# Shaping a nanobody against a Microvirga DUF6894 protein

The surface covered by this nanobody lies on a DUF6894 domain-containing protein from Microvirga. It comprises a helix bearing both acidic and nonpolar side chains, hydrophobic residues on the neighbouring strands, and a loop that mixes leucines with polar and charged residues.

Target sequence: MPLFFFHIRGVRQELSRDELGLEFPDVQTVYHETFCAARDIAIELTACGRSPRGCTIEVMNAAGELVFELPFSEALDHQIHHLLRRFLQ

Starting nanobody: QVQLQESGGGLVAAGGSLRLSCAASGNILSGAGYGWYRQAPGKERELVASINGYGTAEYADSVKGRFTISRDNAKNTVYLAMASLKPEDTAVYYCAAGALGRFVLYIEDEDLYSYWGQGTQVTVSS

Structure prediction before any mutation:
Amino acid sequence: MPLFFFHIRGVRQELSRDELGLEFPDVQTVYHETFCAARDIAIELTACGRSPRGCTIEVMNAAGELVFELPFSEALDHQIHHLLRRFLQ
Amino acid sequence: QVQLQESGGGLVAAGGSLRLSCAASGNILSGAGYGWYRQAPGKERELVASINGYGTAEYADSVKGRFTISRDNAKNTVYLAMASLKPEDTAVYYCAAGALGRFVLYIEDEDLYSYWGQGTQVTVSS
């Protein structure tokens, strides 16, 4: 399976680098897992009184190429849309 | 809110073994990662071992080959099996957990782990 690396970046400096990577079957699976993780991190930070704004997960492949990046704000926006749909229905 | 409770610390002779446990209660997410840190008197707190949400583990060089981190997701519990203990391993051991540890094993800013235990003392006598 392809190897992917997950770097977490803050507003001014890197918060965490993934030196080992994780194996996933494809990019669609990686994107889904990354989205769930970003949502969970954002929820947890908010519950602890910290803002997830300006933080991003960068997903790299084994060749060192950026596959995608996912700002935590995008995960929060999805959460808000989900709640609004339930309310409007 | 999440609460972490360490147990298993105590006094042990050099060359001995201990097994620390960290039980998580409350709303901890199943994909959270865990870390064990230690702080000896007069020293800064240091990472000992970590395990990500996928079960991959990393160790400080000073404990590699002697310590083993493991997790039981059904019990929301993480363990640190410590063997061949040395007086230099004497410290307060802290369990930490957070969603940030889902992918990454190494978190430079400890404050990004959201939850911390109170610590358990390990004392290794010569």
């Amino acid at each position: 399976m392809p190897l992917f690396f997950f770097h977490i970046r803050g507003v001014r400096q890197e918060l965490s680098r993934d030196e080992l990577g994780l194996e996933f079957p494809d990019v669609q699976t990686v994107y889904h897992e990354t989205f769930c993780a970003a949502r969970d991190i954002a929820i947890e930070l908010t519950a602890c009184g910290r803002s997830p704004r300006g933080c991003t997960i960068e997903v790299m492949n084994a060749a060192g190429e950026l596959v995608f990046e996912l700002p935590f704000s995008e995960a929060l926006d999805h959460q808000i849309h989900h709640l609004l749909r339930r309310f409007l229905q | 809110q999440v609460q972490l409770q360490e147990s298993g610390g105590g006094l042990v002779a050099a060359g001995g073994s201990l097994r620390l446990s960290c039980a998580a209660s409350g709303n901890i997410l199943s994909g959270a990662g865990y870390g064990w840190y230690r702080q000896a008197p007069g020293k800064e707190r240091e990472l000992v071992a970590s395990i990500n949400g996928y079960g991959t583990a990393e160790y400080a060089d000073s404990v590699k080959g002697r310590f083993t981190i493991s997790r039981d997701n059904a019990k929301n519990t993480v363990y640190l099996a410590m063997a061949s203990l040395k007086p230099e391993d004497t410290a307060v051991y802290y369990c930490a957990a957070g969603a940030l540890g889902r992918f990454v094993l190494y978190i430079e800013d400890e404050d990004l782990y959201s939850y911390w235990g109170q610590g358990t003392q390990v004392t290794v006598s010569s």

Nothing here is measured: all structures and outcomes are computed predictions. Residues are numbered sequentially along each chain, without an antibody numbering scheme. Each round makes a pair of mutations in the best design so far, so its outcome belongs to the pair.

## CDR3 beside the target loop

Round 1. Does the Y106H/L112I variant show enhanced affinity over the starting design?

Prediction: Yes, enhanced. Binder Y106 only grazes target S16, and H106 has no lasting contact. Binder L112 rests against target L15, which I112 hardly reaches. Elsewhere, binder F103 gains packing on target D18, while the backbone hydrogen bond between binder D111 and target R50 disappears. These contacts do not readily explain the gain. Both mutations are carried forward.

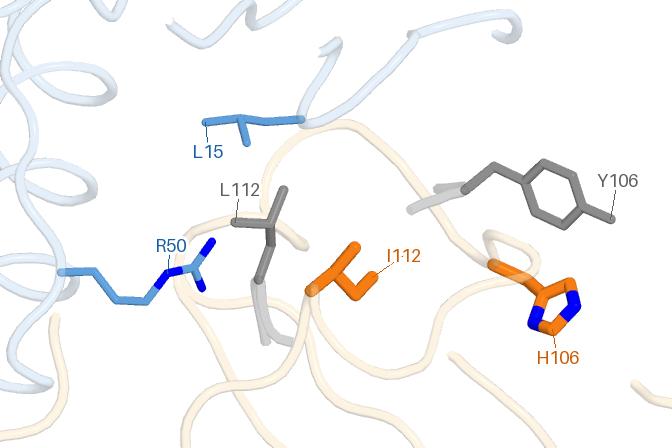
L112I and Y106H, with old side chains in gray, new ones in orange, and target L15 and R50 in blue. The close-ups each come from a single predicted structure, whose polar contacts are dashed; some don't hold up in repeat predictions, and the text doesn't count them.

## CDR2 and CDR3 along the acidic helix

Round 2. If you tried Y54R/T56I in the binder, what outcome for binding would you anticipate?

Prediction: A large decline. Binder R54 keeps the tyrosine's packing on target L22 but loses its hydrogen bond to target E33, despite the attractive charge. Binder I56 skims target L22 where threonine had no steady partner, and binder F103 leaves target D18. The lost hydrogen bond may be part of the cost. The pair is dropped.

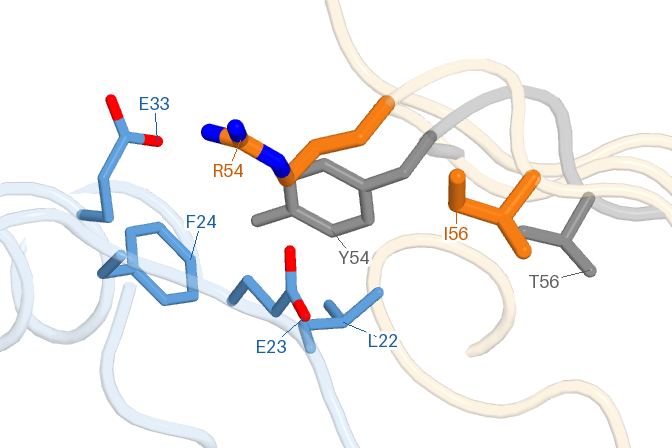
Y54R and T56I with target L22, E23, F24 and E33.

Round 3. What is your best estimate: does L100M/R102P strengthen, weaken or preserve binding?

Prediction: Weakens it greatly, by this estimate. Binder L100 sits against target I8 and I41, while binder R102 forms salt bridges with target E33 and D40 and lies over A37. The variant cannot be placed reliably on the target and is discarded. Proline removes the positive charge and restricts the backbone, a plausible cause, although methionine may contribute.

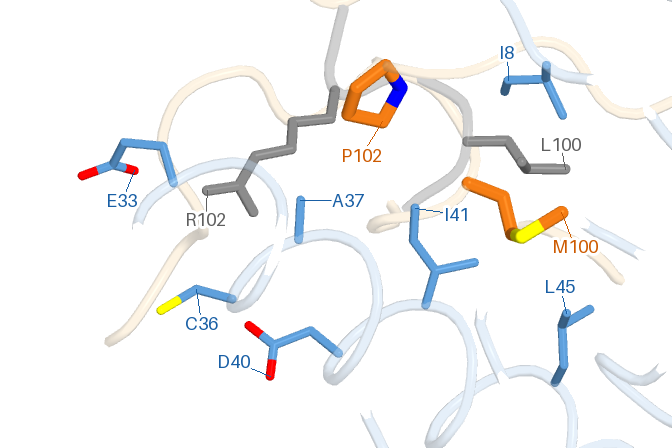
L100M and R102P with target I8, E33, A37, D40 and I41.

Round 4. Is binding to the target enhanced by the I112M/Y115A variant?

Prediction: No, sharply diminished. The ring of binder Y115 lies against target E44 and C48, and alanine keeps no steady contact. Binder position 112 trades a faint touch on target L15 for packing on L45. The pose shifts: binder F103 and V104 leave target D18, V104 meets target I8, and binder H106 gains a backbone hydrogen bond to target S16. These new contacts apparently cannot make up for the losses, and neither mutation is kept.

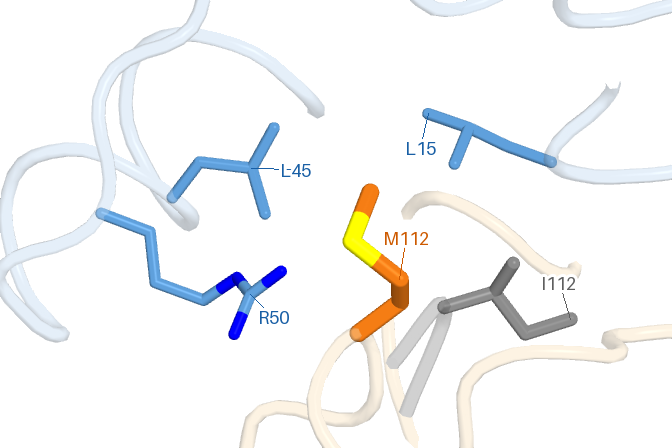
I112M with target L15, L45 and R50, the old binder laid onto the new pose.

Round 5. Weaker or stronger: the binder with L100I/Y115D?

Prediction: Weaker. Binder I100 meets target I8 and I41 just as leucine does. Binder D115, however, gives up the tyrosine's packing and puts a negative charge near target E44, which suggests repulsion. Binder A99 gains contact with target D40, while binder F103 loses target D18. The best design so far is unchanged.

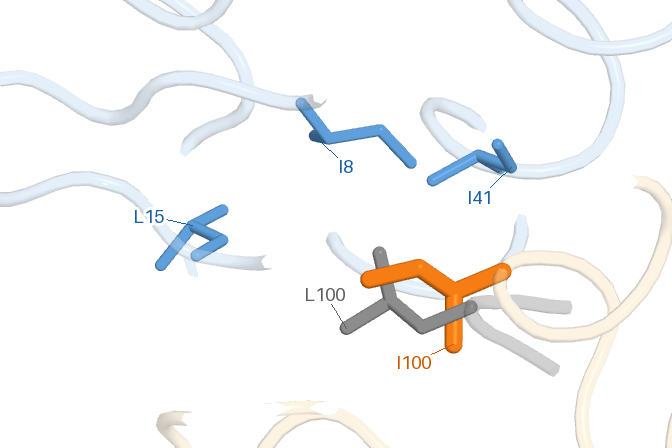
L100I with target I8, L15 and I41.

Round 6. Does the Y54A/I112E variant show enhanced affinity over the best design so far?

Prediction: No, greatly diminished. Alanine removes the binder side chain that rests on target L22 and hydrogen-bonds to target E33. Glutamate introduces charge where binder I112 brushes the nonpolar target L15. Either could be costly, but no dependable model of the complex emerges to show how. The pair is set aside.

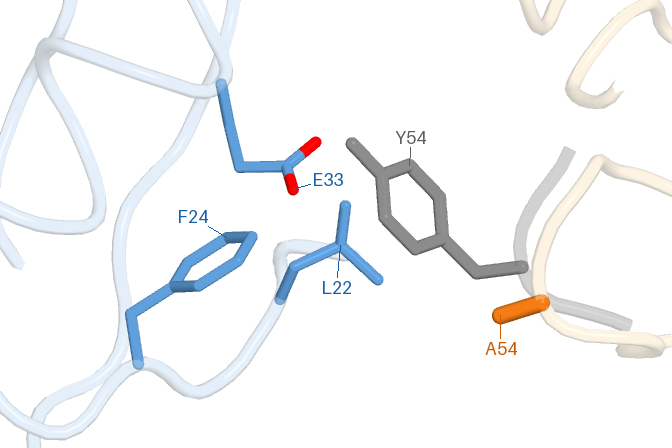
Y54A with target L22, F24 and E33, the variant laid onto the earlier design's pose.

## CDR3 between helix, strands and loop

Round 7. What would you anticipate for binding if you tried A99Q/V104S?

Prediction: A large improvement. Binder Q99 retains alanine's packing on target I41 and E44 and its backbone hydrogen bond to E44, and also reaches target D40. Binder S104 exchanges valine's packing on target D18 for a hydrogen bond to the backbone of target R17. Binder L100 adds a backbone hydrogen bond to target S16.

A longer side chain may cover the helix better, while a small hydroxyl-bearing one may suit the loop's exposed backbone. Both mutations join the best design so far.

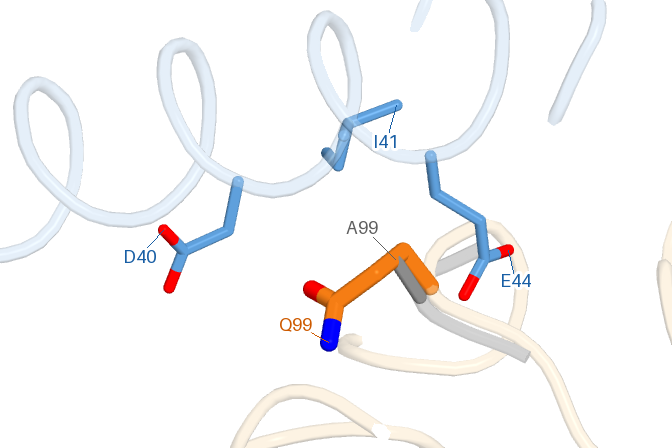
A99Q with target D40, I41 and E44.

Round 8. Would you estimate that L100F/F103A strengthens, weakens or preserves binding?

Prediction: Weakens it severely, by this estimate. Binder L100 nestles against target I8 and L15, and binder F103 against target F6, D18, L22 and A37. The variant has no trustworthy placement and is dropped. Added bulk at 100 could crowd this largely hydrophobic patch, while alanine at 103 could leave a cavity.

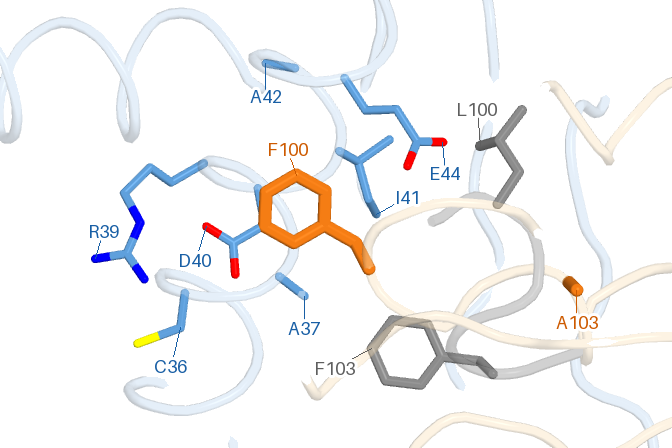
L100F and F103A with target A37, D40, I41 and E44, the variant laid onto the earlier design's pose.

Round 9. Does the N52I/S114Y variant enhance binding to the target?

Prediction: No, it is much diminished. Binder N52 only skims target L22, but binder S114 both touches and hydrogen-bonds to target E44. Tyrosine also has a hydroxyl, yet holds it much farther from the backbone and may not fit. This remains an inference, since the variant's pose is uncertain. Neither mutation is kept.

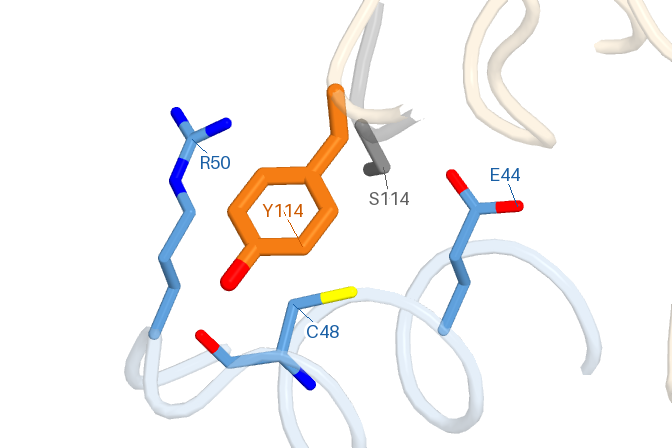
S114Y with target E44, C48 and R50, the variant laid onto the earlier design's pose.

Round 10. Weaker or stronger: the binder carrying Q99I/F103L?

Prediction: Much weaker. Binder I99 preserves the contacts of glutamine. Binder L103 still reaches target F6 and A37 but loses D18 and L22. Other ties to the loop go too: binder L100 loses target L15 and its bond to S16, and binder S104 loses its bond to target R17. This suggests that the phenylalanine ring helps seat CDR3 against the loop, though F103L is not tested alone. The pair is rejected.

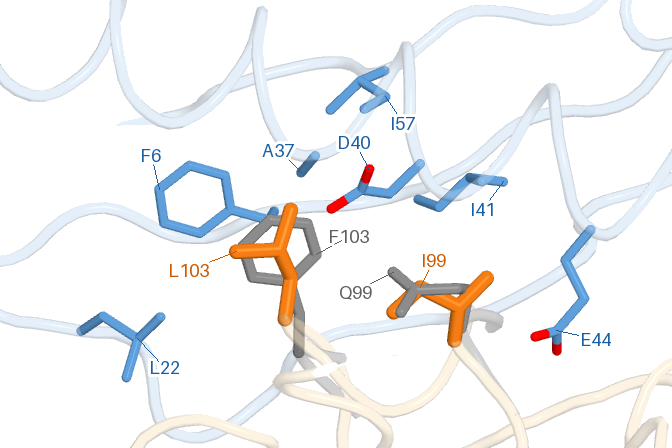
F103L and Q99I with target F6, L22, A37, D40, I41 and E44.

## CDR1, CDR2 and their neighbours

Round 11. Does L29Q/L100I show enhanced affinity over the best design so far?

Prediction: No, diminished. Binder L29 leans on target D40 and I43, which glutamine only brushes. Binder I100 keeps leucine's contacts and adds packing on target S16. Looser CDR1 packing is a reasonable explanation, but L100I also features in the decline of round 5 and may share the cost. Both are dropped.

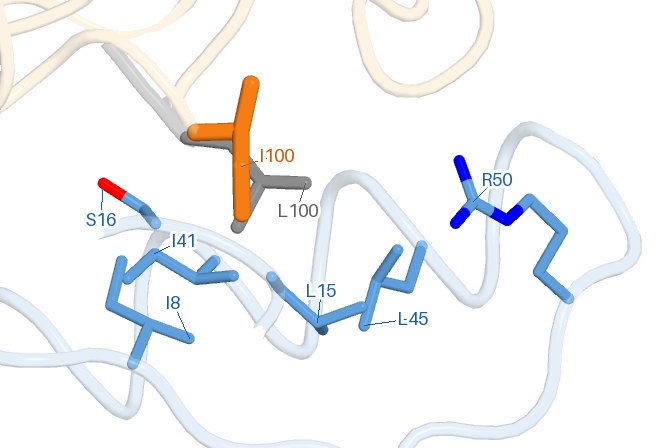
L100I with target I8, L15, S16 and I41.

Round 12. If you tried L29I/T56Q, how would you expect binding to respond?

Prediction: An improvement. Binder I29 holds on to target D40 and I43 and extends to E44. Where binder T56 hardly meets target L20 and L22, Q56 settles against L20 and hydrogen-bonds to the backbone of target G21. Isoleucine's branching may fit the helix better, and glutamine's length seems to bring a polar group within reach of the loop. Both are carried forward.

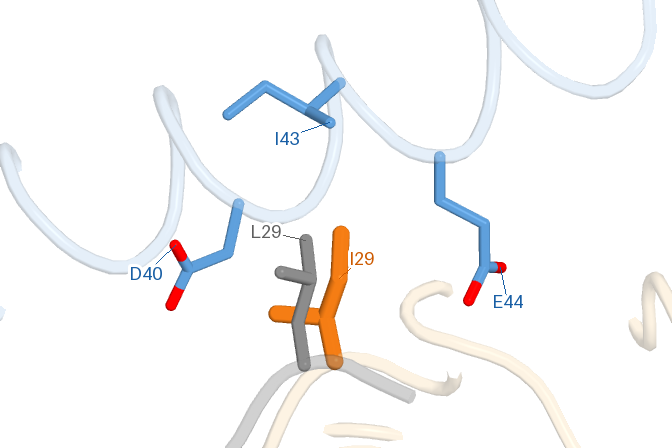
L29I with target D40, I43 and E44.

Round 13. By your best estimate, does Y54R/Q99S strengthen, weaken or preserve binding?

Prediction: Weakens it, by this estimate. Binder R54 stays on target L22 and forms a salt bridge with target D18, but gives up the packing and hydrogen bond at target E33. Binder S99 adds a hydrogen bond to target E44 yet no longer covers D40, and binder I29 loses target E44. The new polar contacts seem to be worth less than those they displace. The best design so far stands.

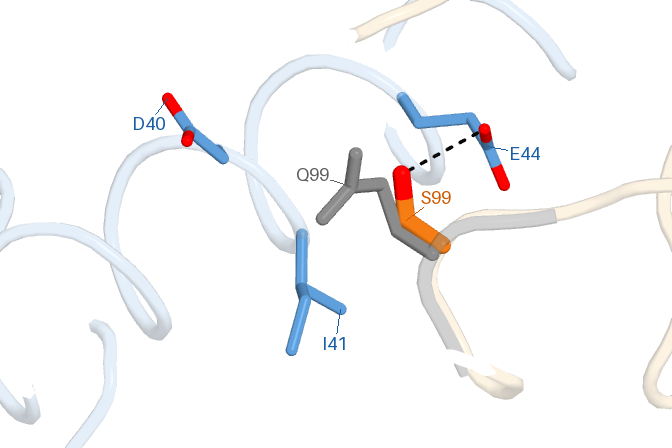
Q99S with target D40, I41 and E44.

## CDR3 across the helix face

Round 14. Is binding enhanced by the L100Q/R102Y variant?

Prediction: No, heavily diminished. Binder L100 now lies among target I8, L15, I41 and L45, a nonpolar setting likely to suit an amide poorly. Tyrosine cannot reproduce the salt bridges from binder R102 to target E33 and D40. With no reliable pose for the variant, both explanations are tentative. The pair is discarded.

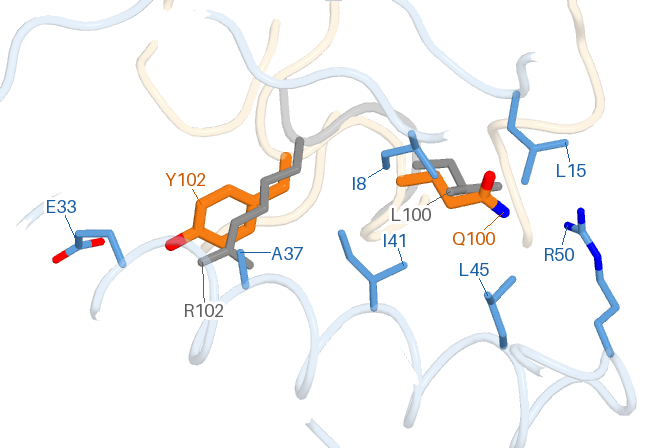
L100Q and R102Y with target I8, L15, E33, A37, I41 and L45.

Round 15. Weaker or stronger: the binder with G98V/S114D?

Prediction: Much weaker. Binder G98 lightly touches target E44, and binder S114 hydrogen-bonds to it. Valine adds bulk and limits backbone freedom, while aspartate would face that acid with a like charge. Either might disturb the fit, although the variant's position on the target is unresolved. Neither is kept.

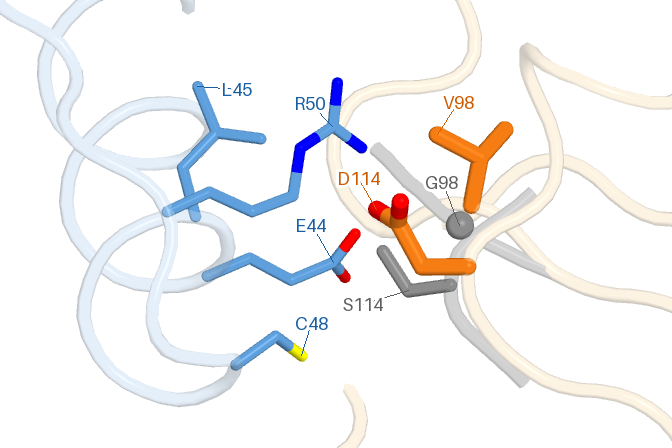
S114D and G98V with target E44, L45, C48 and R50, the variant laid onto the earlier design's pose.

Round 16. Does the G98N/Y115N variant show enhanced affinity over the best design so far?

Prediction: No, greatly diminished. Binder N98 lacks even glycine's light touch on target E44. Binder N115 merely grazes target R50, in place of tyrosine's packing on target E44 and C48. Farther away, binder I29 loses target D40 and I43, and binder L100 loses target I41, suggesting a looser fit along the helix. The pair is dropped.

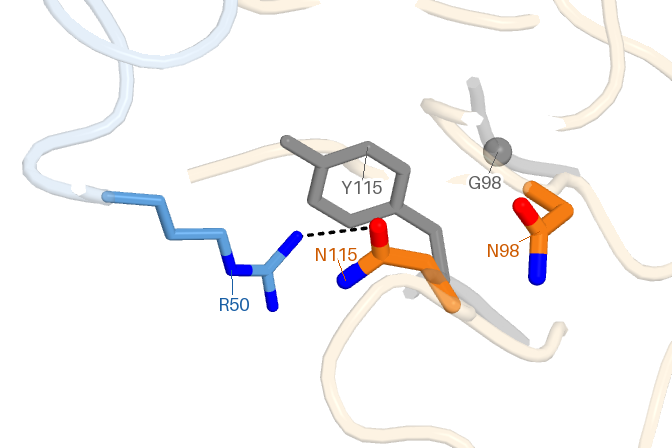
Y115N and G98N with target R50, the old binder laid onto the new pose.

## The whole interface

The overall best design comes from round 12 and carries L29I/T56Q/A99Q/V104S/Y106H/L112I. It is predicted to bind far better than the starting nanobody, and its interface is modelled with confidence.

Final sequence: QVQLQESGGGLVAAGGSLRLSCAASGNIISGAGYGWYRQAPGKERELVASINGYGQAEYADSVKGRFTISRDNAKNTVYLAMASLKPEDTAVYYCAAGQLGRFSLHIEDEDIYSYWGQGTQVTVSS

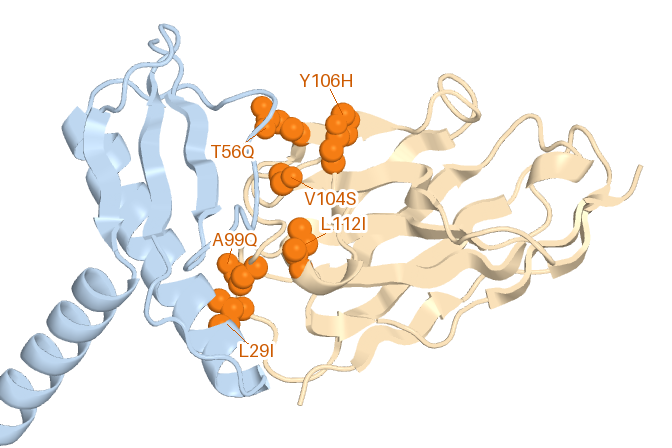
The final complex, with the target in pale blue, the binder in pale orange, and side chains that differ from the start as orange spheres.

## What this target wants from a binder

The predictions favor a hydrophobic centre, with binder L100 among target I8, L15, I41 and L45, and the aromatic binder F103 spanning target F6, L22 and A37. Along the helix, they favor positive R102 facing target E33 and D40, and Y54 hydrogen-bonding to target E33. Around target E44, the preferred binder residues are nonpolar I29, long polar Q99, small hydroxyl-bearing S114 and aromatic Y115, with glycine retained at 98.

At the target loop, they favor neutral polar side chains that reach the backbone: binder Q56 to target G21, and binder S104 to target R17. Binder L105 and I112 supply nonpolar packing on target L20 and L15, respectively.

Because mutations come in pairs, advice on any one position is an inference. The predictions argue against replacing the binder's rings at 54, 103 and 115, exchanging leucine at 100, removing the charge at 102, enlarging 98 or 114, or placing acids at 112, 114 or 115. Positive charge alone is not enough on this acidic surface: both variants with arginine at 54 are predicted to bind less well, even when it finds a salt bridge.